Designing a nanobody against an MPN domain-containing protein

The starting design is a nanobody (VHH) that sits against a helix and neighbouring loops of its target, an MPN domain-containing protein from Chloroflexota. All structures and binding effects described here are computed, not measured.

Target sequence: MEKIEIGREDHQAMLEQLQAAYPLEACGIMAGKGSLVERLYPVDNQLKSPHAYKMEPNQQLKALLDLEEKGWEMLAIYHSHPMGPDVPSSLDVAQATYPDAAHVIVSLRDRQRPSVRAFQILGEVIVEIPYYLV

Starting nanobody: EVQLVESGGGLVQPGGSLTLSCAASGFTFSSYFMAWYRQAPGKKRELVAFIFINSYALYMDSVKGRFTISRDNAKNSVYLQMNSLRAEDTAVYYCAASKKPFRDQSWGQGTLVTVSS

Here is the predicted structure of the unmutated complex.
Amino acid sequence: MEKIEIGREDHQAMLEQLQAAYPLEACGIMAGKGSLVERLYPVDNQLKSPHAYKMEPNQQLKALLDLEEKGWEMLAIYHSHPMGPDVPSSLDVAQATYPDAAHVIVSLRDRQRPSVRAFQILGEVIVEIPYYLV
Amino acid sequence: EVQLVESGGGLVQPGGSLTLSCAASGFTFSSYFMAWYRQAPGKKRELVAFIFINSYALYMDSVKGRFTISRDNAKNSVYLQMNSLRAEDTAVYYCAASKKPFRDQSWGQGTLVTVSS
């Protein structure tokens, strides 16, 4: 994965979901083809925590089955850092086990100006990739 | 060449237990997603359980709490522990392997599980 391309409406919908969960971490899946996001799958954070997330297993499975049926791939997993920086945490790196998907981090430290960045996490190696509004 | 061989099927009474095994060869097992599917007579093949590379597991609602999928990367094997079996669990069970979730899966030959009183 070398970039993420997302429409402005989907980008805004993601931010609205993540802001509504503040101060808890929230998460979801970006599905699509190539680098183009076609749909978001918001997923409840089972941990209900401001410092960590775990996708609710039933919703995660339903999203994976649905995107496959539609001919899409899981392009990214996104989640918020309500009070943390806009980079992957050590926990995010340690729990990143899907090497083909990007990780989109949204920092809400400044809630008026959320920061959105995208990364590939390959073992312990973090590589930032472009995040484009299209 | 991906090869998957299921075993452990058989006849069991309702409420009983079985353990299915799937021996894998011909690929780097630790880098693949693994799954169990089943196909009852006259039905489409359906997912039962799915296991990630890091052994995180997801289950269909019909088997959650009764079945457990696991993997042993040292033995190139995936298992399905089936407890509290019901007649509706009667099916041929298939092991599947893929590099991406639910895409381009390779399949075993299947092992028959019959739950009958």
């Amino acid at each position: 994965m070398e970039k993420i391309e997302i429409g402005r409406e989907d980008h805004q919908a993601m931010l609205e979901q993540l802001q509504a969960a503040y101060p808890l971490e929230a998460c979801g899946i970006m599905a699509g083809k190539g680098s183009l996001v076609e749909r978001l799958y918001p997923v409840d954070n089972q941990l209900k925590s401001p410092h960590a997330y775990k996708m609710e297993p039933n919703q995660q499975l339903k999203a994976l089955l649905d995107l496959e049926e539609k001919g899409w791939e899981m392009l990214a997993i996104y989640h918020s850092h309500p009070m943390g920086p806009d980079v992957p945490s050590s926990l995010d790196v340690a729990q990143a086990t899907y090497p083909d998907a990007a990780h989109v981090i949204v920092s809400l430290r400044d809630r008026q100006r959320p920061s959105v960045r995208a990364f590939q996490i390959l073992g312990e190696v973090i590589v930032e990739i472009p995040y484009y509004l299209v | 060449e991906v090869q998957l061989v299921e075993s452990g099927g058989g006849l069991v009474q309702p409420g009983g237990s079985l353990t299915l095994s799937c021996a894998a060869s011909g690929f780097t097992f630790s880098s693949y997603f693994m799954a169990w599917y089943r196909q009852a007579p006259g039905k489409k093949r359906e997912l039962v359980a799915f296991i990630f590379i890091n052994s995180y597991a997801l289950y269909m609602d019909s088997v959650k709490g009764r079945f457990t999928i696991s993997r042993d990367n040292a033995k190139n094997s995936v298992y399905l522990q089936m407890n509290s079996l019901r007649a509706e669990d009667t099916a041929v069970y298939y092991c599947a392997a893929s590099k991406k979730p639910f895409r381009d899966q390779s399949w075993g030959q299947g092992t028959l599980v019959t739950v009958s009183s």

Residues are numbered sequentially along each chain, not by an antibody scheme. The binder's Leu47 and Met60 (framework), Leu58 (CDR2) and Phe102 (CDR3) gather around Leu61 on the target helix. CDR2 also reaches target Gln60 and Thr97, while CDR3 meets target Tyr98 and Glu73. Each variant is compared with its parent, the best design up to that point.

Problem: What does F102Y, in CDR3, do to the starting design?

Solution: Predicted affinity falls sharply. Binder Phe102 lies against target Leu61, Leu64, Leu65 and Glu68, whereas the tyrosine variant cannot be placed reliably on the target. Tyrosine adds only a hydroxyl, which probably finds too little room or no hydrogen-bond partner among the leucines.

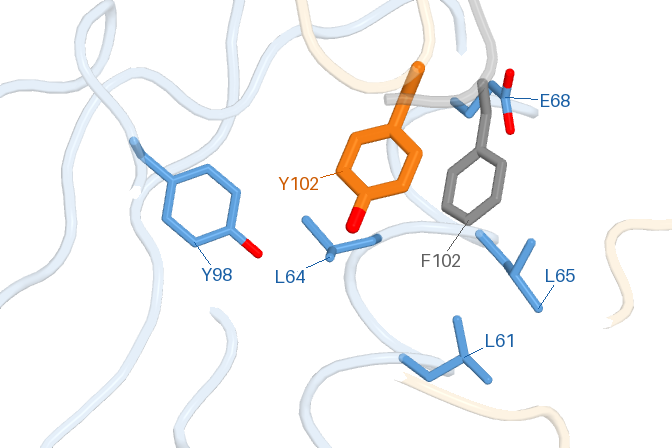
F102Y is shown with the old side chain gray, the new one orange, and target Leu61, Leu64, Leu65, Glu68 and Tyr98 blue. Dashes in these pictures mark polar contacts in a single prediction; the description keeps to bonds found in a majority of the models.

Problem: How does the CDR3 mutation K100A fare?

Solution: It ranks about level with the parent and is not adopted. Binder Lys100 gives up a salt bridge to target Glu73, and the alanine only grazes target Tyr98. Binder Arg103, already paired with Glu73, now also rests against it, which may make up for the loss.

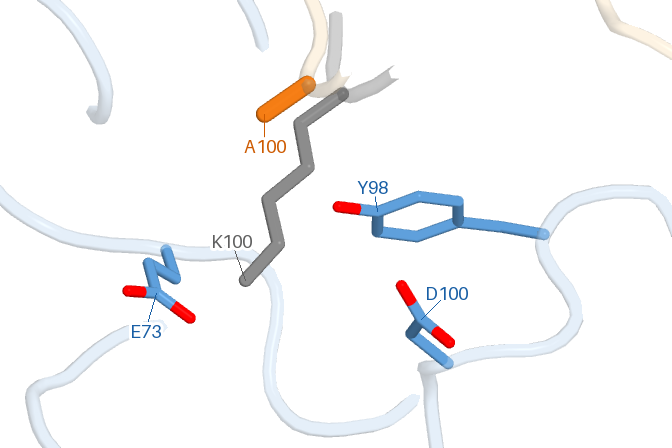
K100A is shown beside target Glu73, Tyr98 and Asp100.

Problem: What happens with L58M/R103K, which changes CDR2 and CDR3?

Solution: This variant is expected to be a much weaker binder. In the parent, Leu58 nestles against target Pro57, Gln60 and Leu61, while Arg103 hydrogen-bonds to the backbone of target Trp72 and pairs with Glu73. Both swaps are conservative, yet no dependable binding arrangement emerges, and this variant alone cannot say which is responsible.

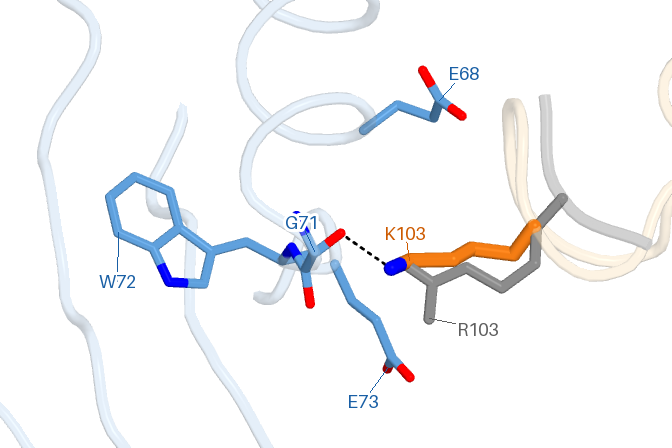
R103K appears with target Glu68, Gly71, Trp72 and Glu73.

Problem: How does L58E/P101S, in the same two loops, compare with the parent?

Solution: It ranks far lower, and its position on the target is uncertain. Glutamate puts a charge where binder Leu58 meets the nonpolar target residues Pro57 and Leu61. Serine replaces binder Pro101, which leans on target Tyr98 and probably stiffens CDR3. Either a buried charge or a looser loop could explain the result.

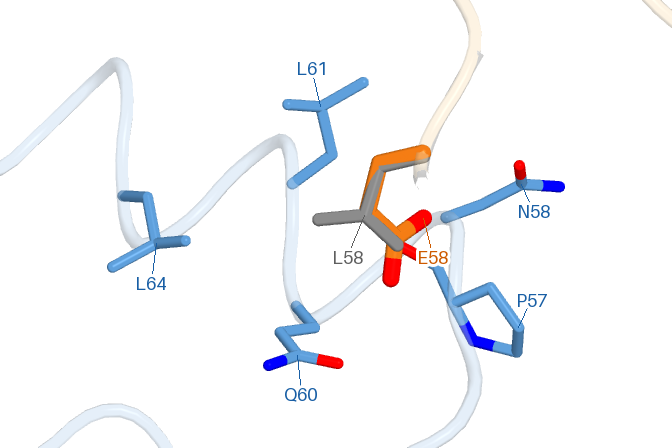
L58E, laid onto the parent's pose, is shown near target Pro57, Gln60 and Leu61.

Problem: What comes of changing neighbouring CDR3 lysines with K99H/K100R?

Solution: Predicted binding is weaker. Binder Lys99 brushes target Asp100, but histidine makes no lasting contact. Arg100 preserves the salt bridge to target Glu73. Losing a positive charge near an acidic residue may matter, though the contacts change too little to settle the cause.

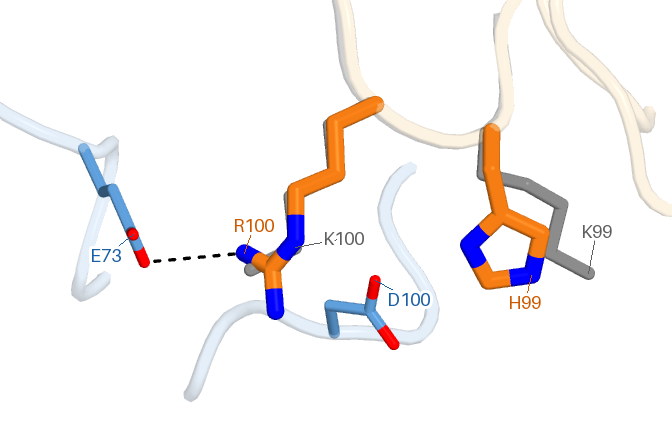
K99H/K100R is drawn with target Glu73 and Asp100.

Problem: What does R103K do by itself?

Solution: Predicted affinity rises, and this variant becomes the parent. Binder Lys103 lies against target Glu73, without arginine's salt bridge or its hydrogen bond to the target Trp72 backbone, so the contacts do not explain the gain. The result does point to L58M as the harmful part of L58M/R103K, perhaps because flexible methionine fits the helix less snugly than branched leucine.

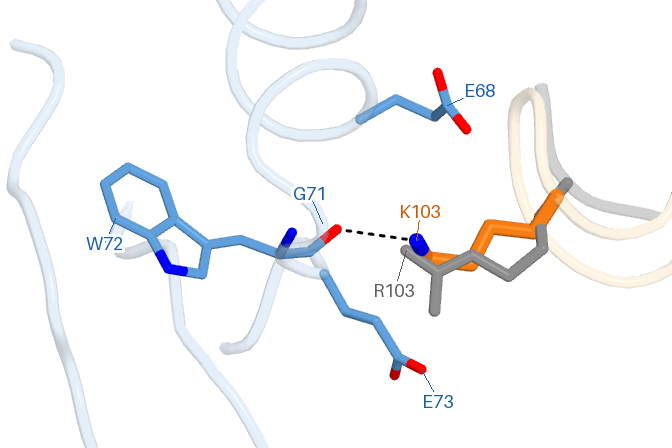
R103K is shown facing target Glu68, Gly71, Trp72 and Glu73.

Problem: With Lys103 in place, what is the effect of Y56I in CDR2?

Solution: Predicted binding is much weaker. Binder Tyr56 rests on target Lys54 and hydrogen-bonds to target Gln60, while isoleucine holds no consistent contact. A new contact between binder Phe52 and target Leu64 does not compensate. The shorter side chain apparently cannot span the gap that tyrosine's ring and hydroxyl bridge.

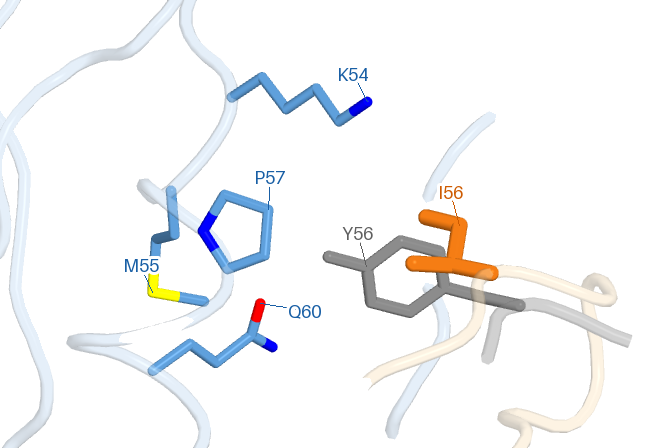
Y56I is seen beside target Lys54, Met55, Pro57 and Gln60.

Problem: How does the design respond to F52T/F102L, which replaces phenylalanines in CDR2 and CDR3?

Solution: It ranks higher, and both mutations join R103K in the parent. Binder Thr52 keeps phenylalanine's contact with target Thr97 and adds Tyr98. Binder Leu102 covers less of the helix than the ring, settling on target Leu65.

Elsewhere, binder Asn54 gains a hydrogen bond to target Thr97, Lys100 a salt bridge to target Asp100, and Pro101 a contact with target Leu64, although Tyr56 loses its bond to target Gln60. Smaller side chains may let the loops seat better, but neither mutation can be credited separately.

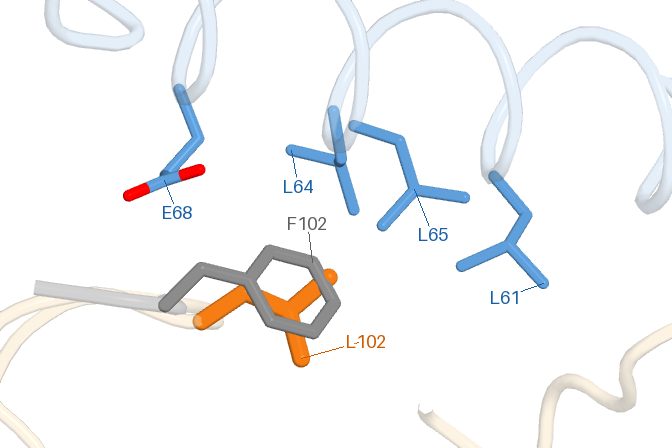
F102L is shown against target Leu61, Leu64, Leu65 and Glu68.

Problem: Where does N54H/L102V, again in CDR2 and CDR3, rank?

Solution: It ranks far below the parent. Binder His54 retains asparagine's hydrogen bond and packing with target Thr97 and adds a bond to the target Ala96 backbone. Binder Val102 meets target Leu64 and Glu68 instead of Leu65. Valine may be too short to reach Leu65, or histidine may carry a cost that its contacts hide.

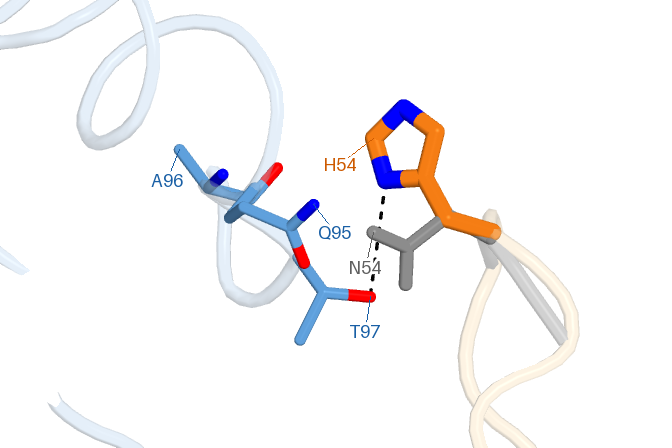
N54H appears alongside target Gln95, Ala96 and Thr97.

Problem: What follows from I53F/Y59L, both in CDR2?

Solution: Predicted affinity falls steeply. The mutated residues keep their partners, with position 53 against target Pro99 and position 59 skimming target Leu61. Binder Tyr56 regains its bond to target Gln60 and meets target Thr97, but Asn54 loses its hydrogen bond to that threonine. This suggests a shift in CDR2, though it hardly accounts for so large a drop.

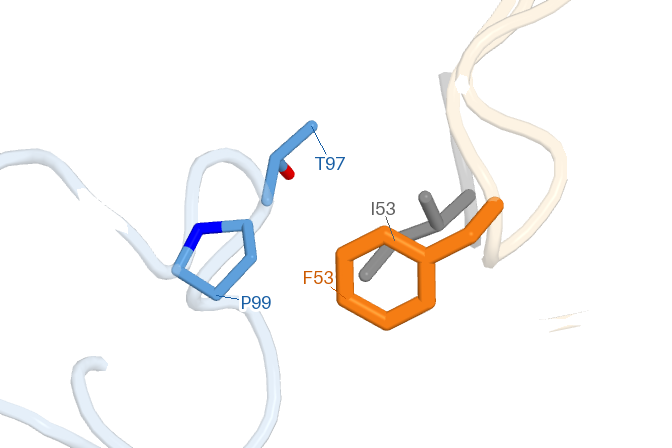
I53F is drawn next to target Thr97 and Pro99.

Problem: How does T52S/P101D, spanning CDR2 and CDR3, turn out?

Solution: A much weaker binder is expected, and the modelled complex is unreliable. The parent's Thr52 contacts target Thr97 and Tyr98, and its Pro101 contacts target Leu64 and Tyr98. Serine removes a methyl group, and aspartate puts a charge in place of a nonpolar ring. Either could spoil the packing around Tyr98.

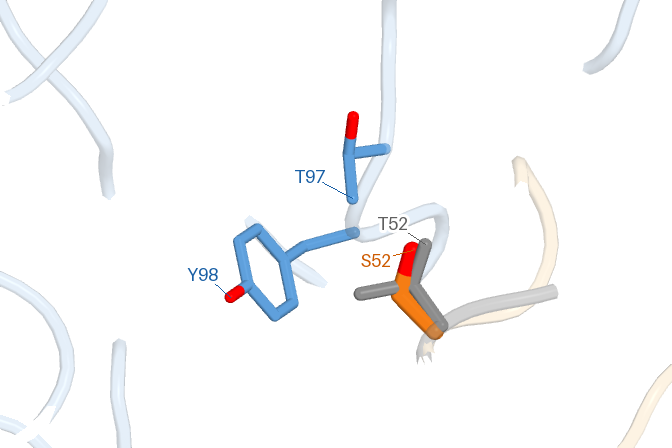
T52S, overlaid on the parent's pose, is shown with target Thr97 and Tyr98.

Problem: What does Y59F/K100R do in CDR2 and CDR3?

Solution: The variant ranks lower. Binder Phe59, like the tyrosine, stays at the fringe, lightly touching target Asn58 and Leu61, and Tyr56 gains a hydrogen bond to the target Met55 backbone. Binder Arg100 keeps the salt bridge to target Glu73 but loses lysine's packing there and its bridge to target Asp100. Both Arg100 variants rank lower, hinting that its broad tip fits less well, although neither isolates it.

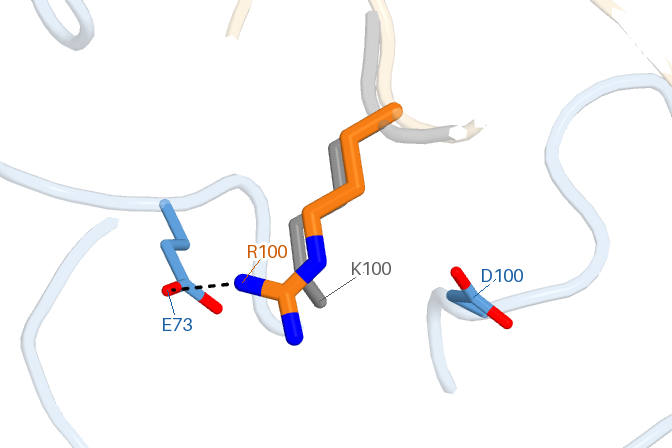
K100R is shown near target Glu73 and Asp100.

Problem: What is the result of Y56V/K103Y in those same loops?

Solution: Predicted binding is far weaker. Binder Val56 loses tyrosine's contact with target Lys54 and only grazes target Thr97. Binder Lys103 lies along target Glu68 and Glu73, whereas Tyr103 scarcely reaches Glu73. Shortening position 56 echoes Y56I, and removing a positive charge beside the glutamates may add to the cost.

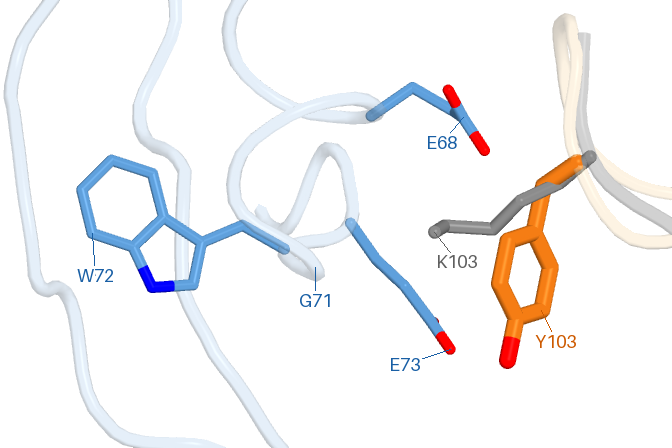
K103Y is seen with target Glu68, Gly71, Trp72 and Glu73.

Problem: How does the CDR2 pair N54F/L58S perform?

Solution: There is a large fall in predicted affinity. Binder Phe54 spreads over target Gln95, Ala96 and Thr97 but lacks asparagine's hydrogen bond. Binder Ser58 still meets target Pro57 and Leu61 but loses Gln60.

Binder Phe50 gains contact with target Leu61 and Leu64, and Thr52 bonds to target Thr97, while Lys64 loses its hydrogen bond to target Asn58 and Lys100 its packing with target Glu73. The pair plausibly mismatches both sites, putting a nonpolar ring by polar groups and a small polar residue on a hydrophobic patch.

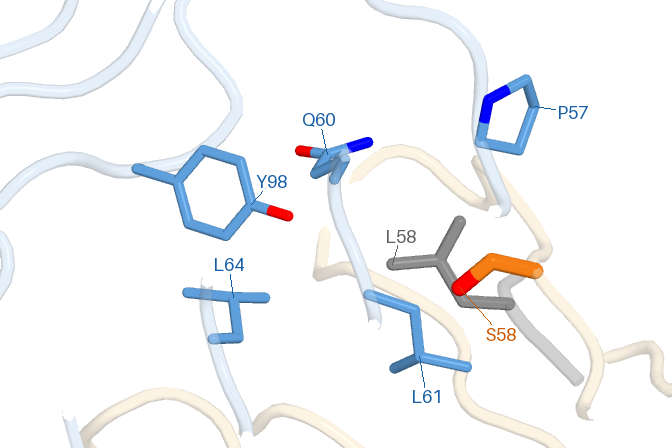
L58S is drawn with target Pro57, Gln60, Leu61, Leu64 and Tyr98.

Problem: What happens when CDR2 and CDR3 carry Y56T/L102N?

Solution: The design ranks much lower, with no trustworthy placement on the target. In the parent, Tyr56 rests on target Lys54 and Leu102 on target Leu65. Threonine probably lacks the reach, and asparagine's polar amide is likely a poor partner for leucine, but their effects cannot be separated.

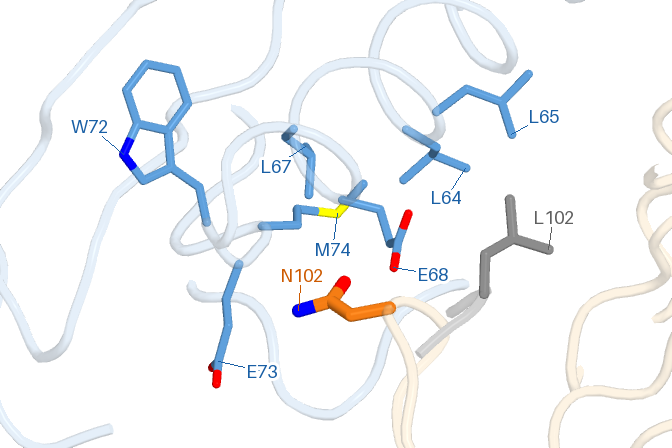
L102N, laid onto the parent's pose, is shown near target Leu64, Leu65 and Glu68.

Problem: How does F33Y/I53S, in CDR1 and CDR2, compare with the parent?

Solution: It is expected to be a stronger binder, and both mutations are kept. Binder Tyr33 preserves the ring's contact with target Tyr98 and now also touches and hydrogen-bonds to target Asp100. Ser53 gives up isoleucine's contact with target Pro99 and finds no steady partner.

Hydrogen bonds also form from binder Thr52 to target Thr97, Asn54 to the target Ala96 backbone, and Tyr56 to target Gln60, while Lys100 loses its bridge to target Asp100. The tyrosine hydroxyl suits an acidic neighbour, and serine may let CDR2 settle, so either mutation could contribute.

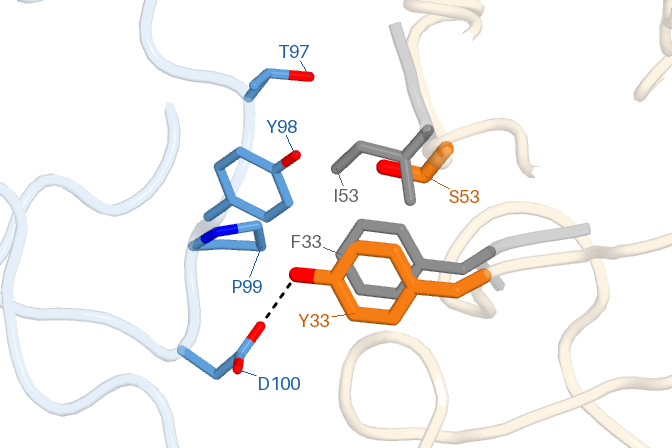
F33Y/I53S is shown beside target Thr97, Tyr98, Pro99 and Asp100.

The best design overall carries F33Y/F52T/I53S/F102L/R103K. It ranks far higher than the starting nanobody, and its interface is predicted with confidence.

Final nanobody: EVQLVESGGGLVQPGGSLTLSCAASGFTFSSYYMAWYRQAPGKKRELVAFITSNSYALYMDSVKGRFTISRDNAKNSVYLQMNSLRAEDTAVYYCAASKKPLKDQSWGQGTLVTVSS

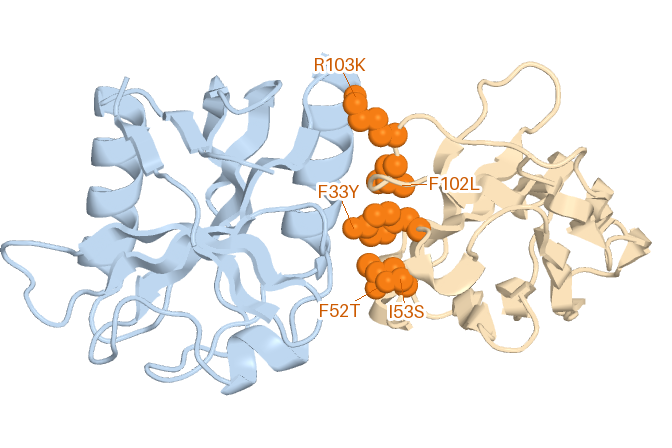
The whole final complex shows the target in pale blue, the binder in pale orange, and the side chains that differ from the start as orange spheres.

On the target helix around Leu61 and Leu65, the predictions favor hydrophobic cover from binder Leu47, Leu58, Met60 and Leu102. Beside that patch, they favor a long-reaching Tyr56 next to target Gln60, with binder Lys64 bonding to target Asn58.

Along the target loop from Ala96 to Asp100, they favor a mix of packing and hydrogen bonds. Binder Tyr33, Phe50, Thr52 and Pro101 surround target Tyr98, while Tyr33, Thr52 and Asn54 supply polar partners. Near target Glu73, lysine is preferred to arginine at binder position 103, whereas Lys100 can give way to alanine with little predicted change.

The predictions argue most directly against tyrosine at binder position 102, isoleucine at 56 and methionine at 58. Less certainly, since the evidence comes from paired mutations, they disfavor polar or charged residues at 58, 101 and 102, other short side chains at 56, rings at 54 and arginine at 100.